Side-chain replacements in a nanobody against an Alcanivorax antitoxin

The surface that the binder covers runs from the target's N terminus across several helices and the loops beside them, and mixes charged, polar and hydrophobic side chains. The target is an MbcA/ParS/Xre antitoxin family protein from Alcanivorax, possibly a single domain of it, and the binder is a 114-residue nanobody (VHH). All structures and binding outcomes described here are computed predictions, not measurements.

Target sequence: MKSTDQNDSALFKHLLAKASPLFSGDEAQTKRWLLTPLDILGGQAPYERAQNEEGLKEVQDLIGRLLHGVFS

Starting binder sequence: QVQLVESGGGLVQVGGSLRLSCVVSGSISDGYIMGWYRQAPGKRREMVADIFRTGSTKYAGSVKGRFTISRDNAKKTSYLQMNNVKPEDTGVYYCRLLNDNDYWGQGTQVTVSS

Predicted starting complex, target first:
């Protein structure tokens, strides 16, 4: 059973690729992060928050800040 | 050891209703996403519905307004209520539990007859 095959949504695959560097390419850790409710996202998981355009921007911005060491 | 056991599949008439259940057993915490997928003969497995731990849901366009996913966290169970079924809903329905691991049930057959 493959986590990145035809069973995953395009959005999930996109976020996996974008967030993967946060965990040095570790797919399991990346998936765990995408699916874990975060206080900074109002109690929603990153993948859950990203289901609309506003949320997607918020999650992409969060990933960018974490990758570049910027915390607001 | 996590196991997903689907039930509720079977024969249903066009326009009818059927309710699928998936019970998660084993020593795993609640899944982050529980979902239902289906595979018709000769086709790829496709997403039908997902439900997040918060209760938020997503549906494939072909089932919106007809199918409803729900979950009972206390029973570690997800449900797929299938209403107004169509011949194209025929297939094997798989329960999925996604956390840092990806778990699948063995599937339950749904056959829509005219």
């Amino acid at each position: 059973m493959k986590s990145t095959d035809q069973n995953d949504s395009a959005l999930f695959k996109h976020l996996l690729a974008k967030a993967s560097p946060l965990f040095s390419g570790d797919e399991a850790q990346t998936k765990r992060w995408l699916l874990t409710p975060l206080d900074i996202l109002g109690g929603q998981a990153p993948y859950e928050r990203a289901q609309n355009e506003e949320g997607l921007k918020e999650v992409q911005d969060l990933i960018g800040r974490l990758l570049h060491g910027v915390f607001s | 050891q996590v196991q997903l056991v689907e039930s509720g599949g079977g024969l249903v008439q066009v326009g009818g209703s059927l309710r699928l259940s998936c019970v998660v057993s084993g020593s795993i915490s609640d899944g982050y996403i529980m979902g239902w997928y289906r595979q018709a003969p000769g086709k790829r497995r496709e997403m039908v519905a997902d439900i997040f731990r918060t209760g938020s849901t997503k549906y494939a366009g072909s089932v919106k307004g007809r199918f409803t996913i729900s979950r009972d966290n206390a029973k570690k169970t997800s449900y797929l209520q299938m209403n107004n079924v169509k011949p194209e809903d025929t297939g094997v329905y798989y329960c999925r539990l996604l956390n840092d691991n990806d778990y699948w049930g063995q599937g339950t057959q749904v056959t829509v007859s005219s």

Residues are numbered sequentially along each chain, without an antibody numbering scheme. Every replacement is in the binder, and each mutant is made from and compared with the incumbent, the best design so far. The first incumbent is the starting design, whose placement on the target is uncertain.

1. K58R replaces a CDR2 lysine to which no contacts can be reliably assigned. Binding after K58R is predicted to be stronger, and the mutant becomes the incumbent. R58 hydrogen-bonds to target Y47 and lies against it. Arginine keeps the positive charge, but its flat guanidinium group offers more hydrogen-bond donors and a broader face, which probably suit a tyrosine partner.

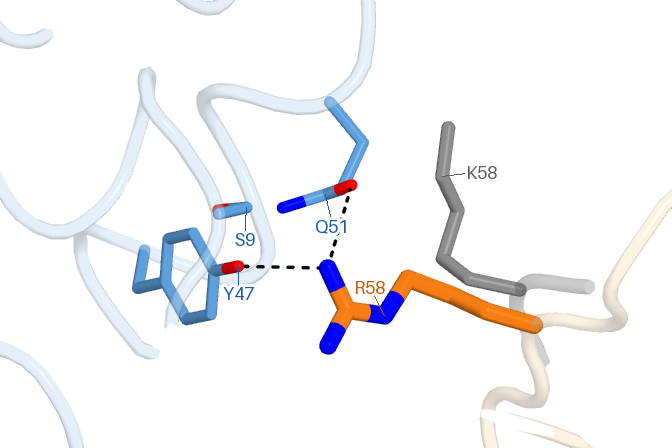
K58R near target S9, Y47 and Q51, with the old side chain in gray, the new one in orange and target residues in blue. Dashes in these pictures mark polar contacts in a single prediction; the text follows the consensus of the predictions, so the two can differ.

2. G31E puts an acidic side chain in CDR1, where the glycine only grazes target L35 and T36. When G31E is applied, contact with the target is expected to weaken. The mutant cannot be placed reliably, so there are no new contacts to explain the loss in this background.

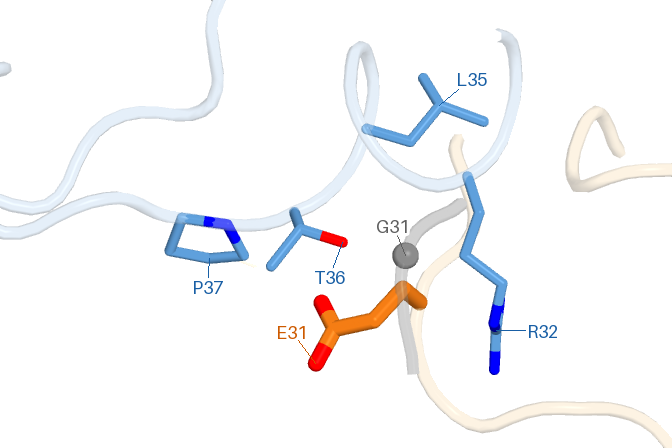
G31E beside target R32, L35, T36 and P37.

3. N101D changes a CDR3 asparagine that has no lasting contact with the target. The predicted effect on the binder's hold is a loosening. D101 finds no steady partner either, but the binder shifts: its framework Y37 loses its backbone hydrogen bond and packing with target N7, and its R58 no longer rests against target Y47. A third consecutive aspartate may disturb the loop and so act at a distance.

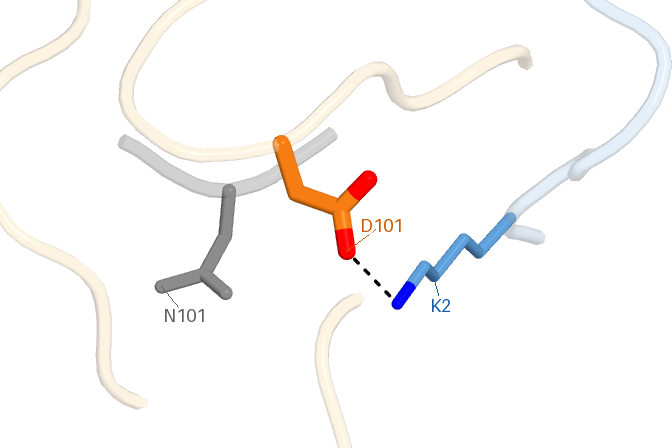
N101D with target K2.

4. G31E is paired with N99H in CDR3. Binder G31 brushes target L35 and T36, and binder N99 brushes target K31 and L35. Set against the incumbent, the double mutant is predicted to bind more weakly. Its position on the target is uncertain, and the histidine evidently fails to rescue the glutamate here.

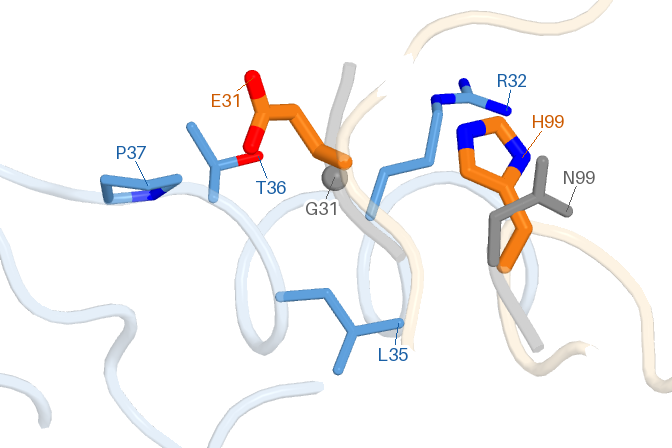
G31E and N99H near target R32, L35, T36 and P37.

5. L98F and D100T both alter CDR3. Binder L98 sits against target F12 and L35, while binder D100 touches target A28 and forms a salt bridge with target R32. The mutant's computed affinity is lower than the incumbent's. F98 keeps the leucine's partners and also reaches target N7, which binder Y37 now leaves. T100 still touches R32 but cannot pair with its charge. Either the lost salt bridge or crowding by the larger ring could be responsible.

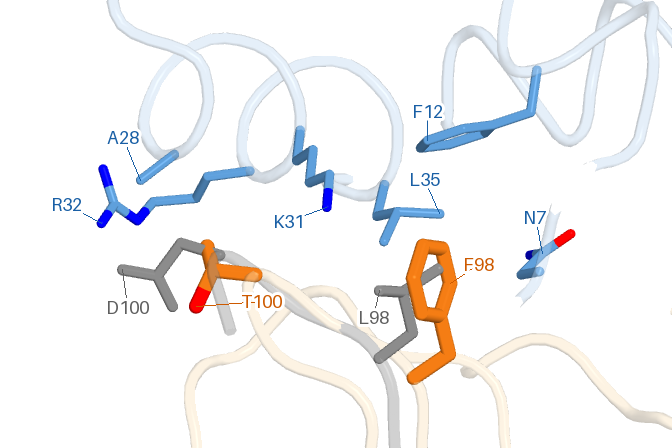
L98F and D100T among target N7, F12, A28, K31, R32 and L35.

6. G31F is combined with T54N in CDR2. The glycine lies at the margin of target L35 and T36, and the threonine sits against target E48 and hydrogen-bonds to it. The pair yields a binder predicted to grip the target far less firmly. No dependable binding arrangement emerges. The bulky ring may fit poorly, or asparagine may fail to reproduce the threonine's bond, and this mutant cannot separate the two.

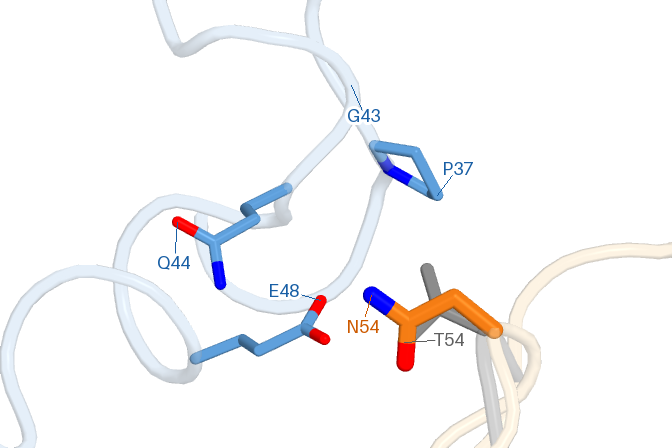
T54N, laid onto the earlier design's pose, near target P37, G43, Q44 and E48.

7. I33L in CDR1 is made together with N99H. Binder I33 contacts target L35 and Y47, and binder N99 only skims target K31 and L35. Modelled binding after these replacements is much stronger, and both pass into the new incumbent. L33 touches Y47 alone, and H99 lies against target R32. Meanwhile binder D100 loses its packing and salt bridge with R32, and binder Y37 its hydrogen bond to the target N7 backbone. Leucine's different branching and histidine's flat ring may seat the loops better, but neither can be credited alone, and the contacts hardly account for so large a gain.

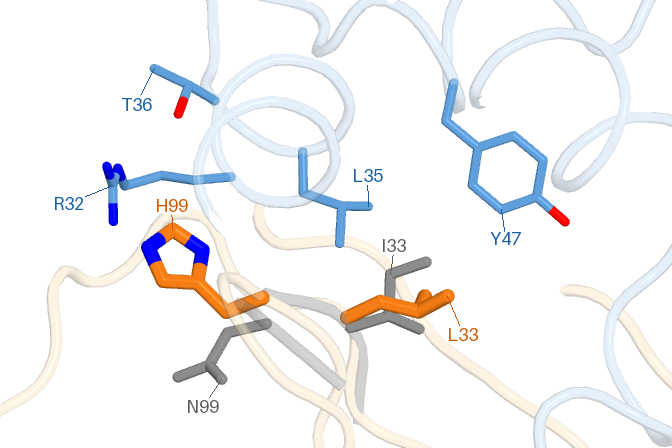
I33L and N99H with target R32, L35, T36 and Y47.

8. G31A adds a methyl group to the CDR1 glycine, which now lightly touches target L35, T36 and P37. With G31A applied, contact with the target should weaken sharply. The mutant has no well-defined placement, leaving the cause unresolved. Alanine may cost the loop some flexibility while offering no polar interaction in return.

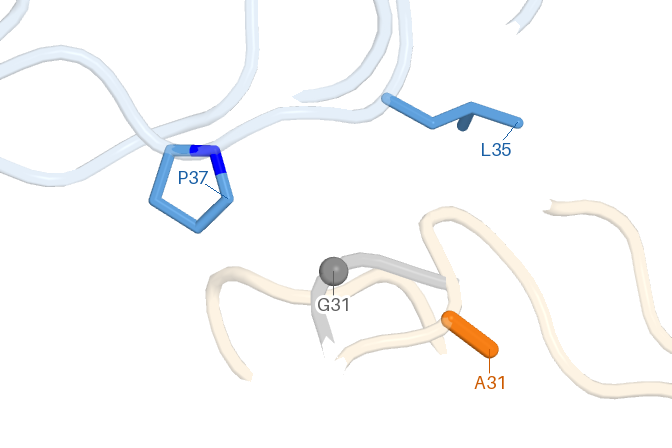
G31A, laid onto the earlier design's pose, beside target L35 and P37.

9. R96Y replaces the CDR3 arginine that forms a salt bridge with target D8. The predicted hold on the target is neither appreciably tighter nor looser, and the incumbent stays. Y96 has no stable partner, the binder shifts, and its D100 regains contact with target R32. The bridge to D8 thus seems dispensable here, perhaps because the rearrangement compensates.

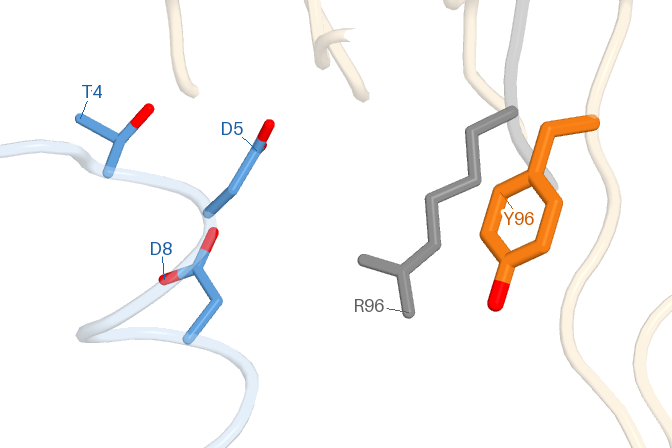
R96Y near target T4, D5 and D8.

10. T54Y exchanges the CDR2 threonine that touches and hydrogen-bonds to target E48. Compared with the incumbent, the mutant is expected to bind more weakly. Y54 rests against target P37 instead, and binder D100 again meets target R32. Tyrosine also carries a hydroxyl, but probably holds it too far from the backbone to serve E48, and the proline contact appears a poor substitute.

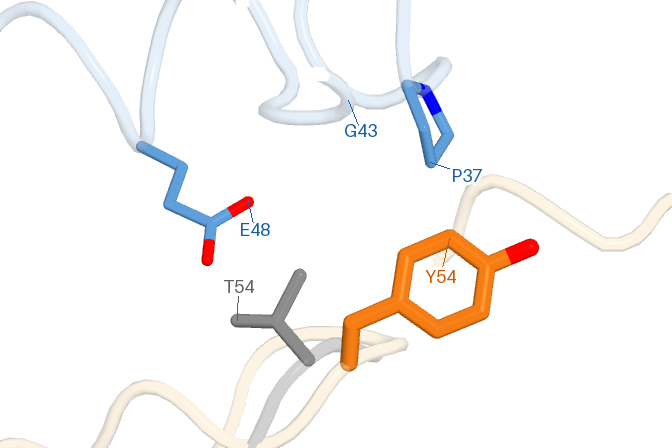
T54Y with target P37, G43 and E48.

11. L33F enlarges the CDR1 leucine that lies against target Y47. The mutant's predicted affinity is far lower than the incumbent's, and it settles into no reliable position. Since isoleucine and leucine are both accommodated, the likeliest inference is that this space admits a medium aliphatic side chain but not a rigid ring.

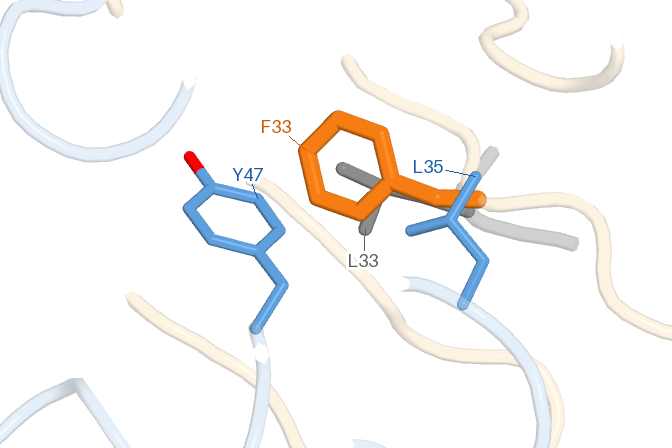
L33F beside target L35 and Y47.

12. T54H and S56Y replace two small CDR2 residues, each of which touches target E48 and hydrogen-bonds to it. Together they yield a binder modelled to grip the target much less firmly. Its placement becomes uncertain. Two rings probably cannot reproduce the close approach of two short hydroxyl side chains to one carboxylate, although their separate shares are unknown.

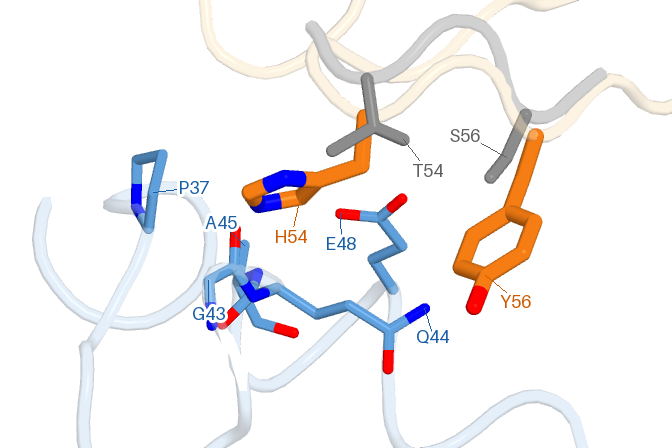
T54H and S56Y, laid onto the earlier design's pose, near target P37, G43, Q44, A45 and E48.

13. G31E is made in the incumbent carrying L33 and H99, where the glycine has only glancing contact with target L35, T36 and P37. Binding after G31E is computed to be stronger, and the mutant becomes the incumbent. E31 forms a salt bridge with target R32 and lies along L35 and T36. Binder S29 gains a hydrogen bond to R32, and binder D100 touches that arginine again. This design differs from mutant 4 only by I33L, which suggests that the leucine lets CDR1 present the glutamate to the positive charge.

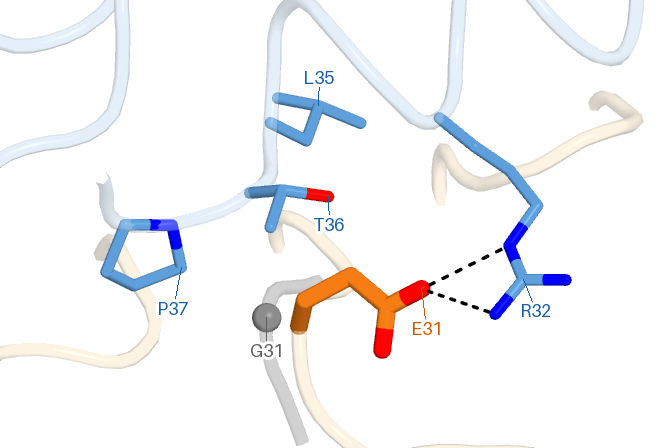
G31E with target R32, L35, T36 and P37.

14. F52Y adds a hydroxyl to the CDR2 phenylalanine that rests against target Y47 and E48. When F52Y is applied, contact with the target should weaken greatly. Y52 keeps both partners and gains a hydrogen bond to target Q51, but the binder loses the S29 hydrogen bond and the E31 salt bridge to target R32. Accommodating the hydroxyl may tilt the binder enough to pull CDR1 away, so that a local gain costs more elsewhere.

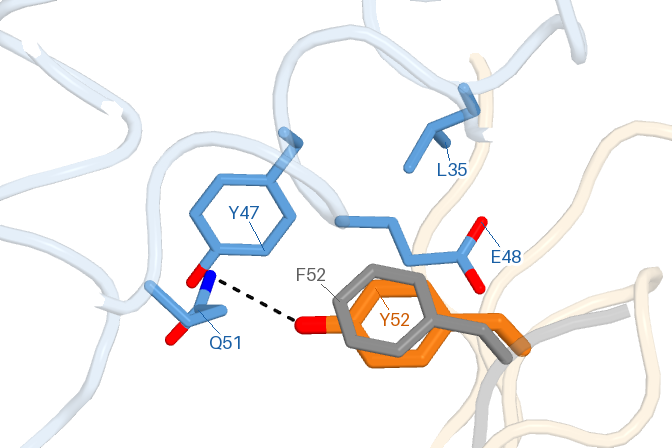
F52Y among target L35, Y47, E48 and Q51.

15. S56E changes the CDR2 serine that contacts target E48 and hydrogen-bonds to it. The predicted hold on the target is much looser, and no trustworthy arrangement is found. The replacement removes a hydrogen-bond donor and brings a longer, negative side chain toward a carboxylate, so repulsion and crowding are both plausible.

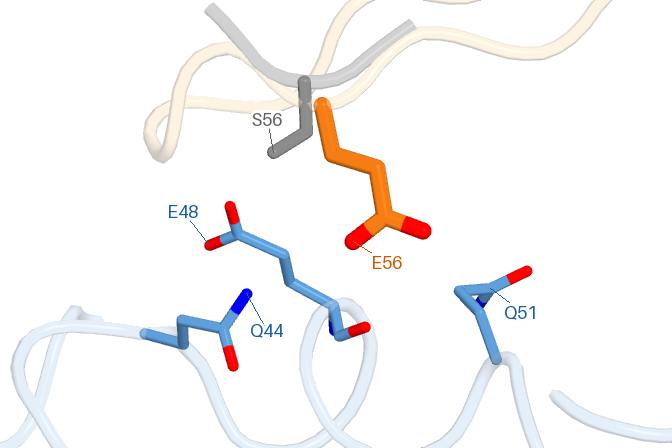
S56E, laid onto the earlier design's pose, near target Q44, E48 and Q51.

16. E31K and D100Q replace two acidic binder residues. E31 pairs with target R32 and touches target L35 and T36, while D100 lies against target A28 and R32. Against the incumbent, this mutant is predicted to bind far more weakly. K31 contacts target T36 and P37, and Q100 keeps the aspartate's partners. The salt bridge is gone, and binder S29 and H99 lose their contacts with R32. Removing two negative charges and adding a positive one probably makes this region inhospitable to the arginine.

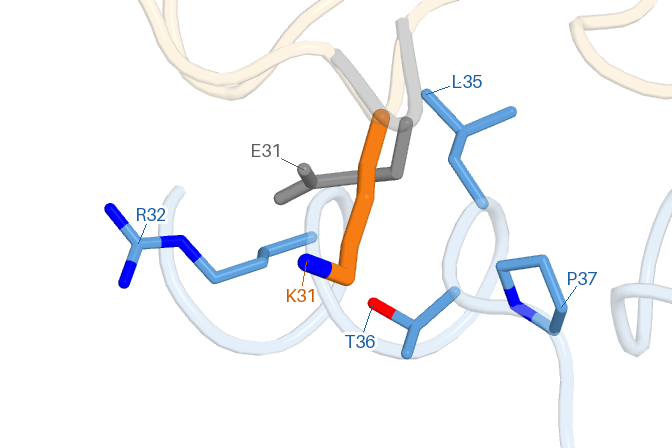
E31K near target R32, L35, T36 and P37.

17. F52V in CDR2 accompanies R96Q in CDR3. Binder F52 lies against target Y47 and E48, and binder R96 now hydrogen-bonds to the target N7 backbone as well as pairing with target D8. The mutant's computed affinity is much lower than the incumbent's, and its placement is unreliable. Valine may leave a gap where the ring was. The tolerance of R96Y points toward that explanation, but it involved another residue and an earlier incumbent, so the cause remains open.

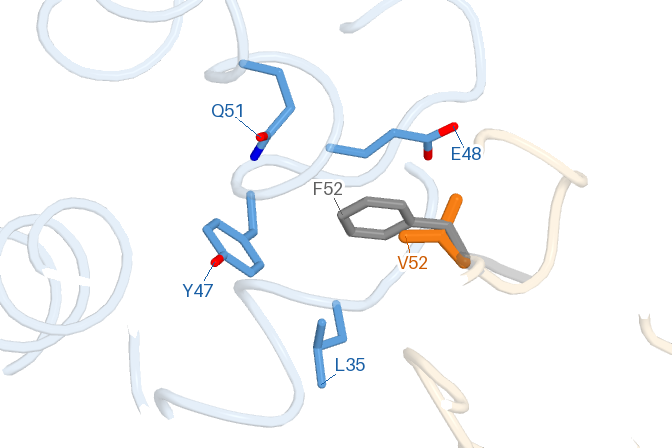
F52V, laid onto the earlier design's pose, with target L35, Y47, E48 and Q51.

18. S29Y in CDR1 is combined with T54L in CDR2. The serine hydrogen-bonds to target R32, and the threonine touches and hydrogen-bonds to target E48. These replacements yield a binder expected to grip the target far less firmly. Y29 lies against R32 without the hydrogen bond, and L54 meets target P37, as Y54 did. Binder D102 gains contact with target T4, but binder E31 loses its salt bridge and its contact with target L35, and binder H99 parts from R32. The loss of polar bonds around both R32 and E48 probably outweighs the new packing, though neither replacement is tested alone.

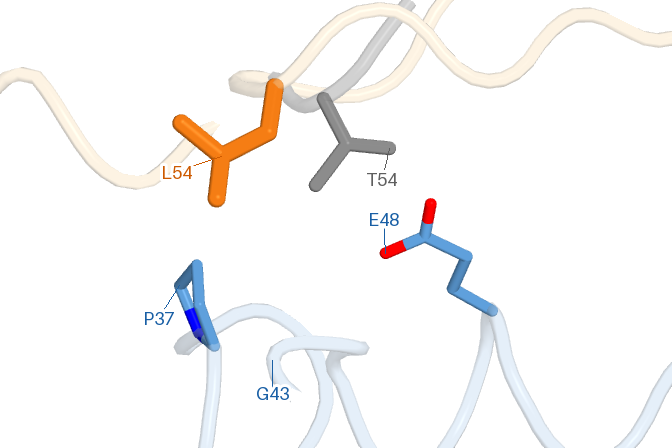
T54L beside target P37, G43 and E48.

The best design overall is mutant 13, which carries G31E, I33L, K58R and N99H. It is predicted to bind far better than the starting design, with a confidently modelled interface.

Final binder sequence: QVQLVESGGGLVQVGGSLRLSCVVSGSISDEYLMGWYRQAPGKRREMVADIFRTGSTRYAGSVKGRFTISRDNAKKTSYLQMNNVKPEDTGVYYCRLLHDNDYWGQGTQVTVSS

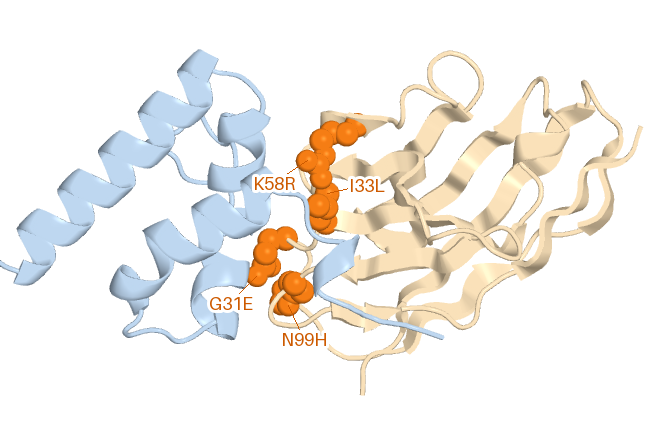
The final complex, with the target in pale blue, the binder in pale orange and the side chains that differ from the start as orange spheres.

The predictions favor a binder that surrounds two opposite charges on the target. Target R32 is best met by an acidic residue at binder position 31, supported by the hydroxyl of S29 and by contact from H99 and D100. The glutamate helps only in the background containing L33. Target E48 is best met by short hydroxyl side chains at binder positions 54 and 56, and every mutant that alters either fares worse.

Around these polar sites, the predictions favor closely fitted packing: binder L33 and F52 against target Y47, binder L98 against target F12 and L35, and an arginine at binder position 58 that touches and hydrogen-bonds to target Y47 and Q51. The target's N-terminal stretch is covered by binder framework residues Y37, Y94 and W104 and by R96 and D102 in CDR3, although the R96 salt bridge with target D8 appears dispensable in an earlier incumbent.

The predictions disfavor an aromatic ring at binder position 33, tyrosine at 52 or 54, alanine at 31 and an added acid at 56 or 101. They also disfavor combinations that strip negative charge from around target R32, and new contacts gained at the expense of the bonds to target R32 and E48.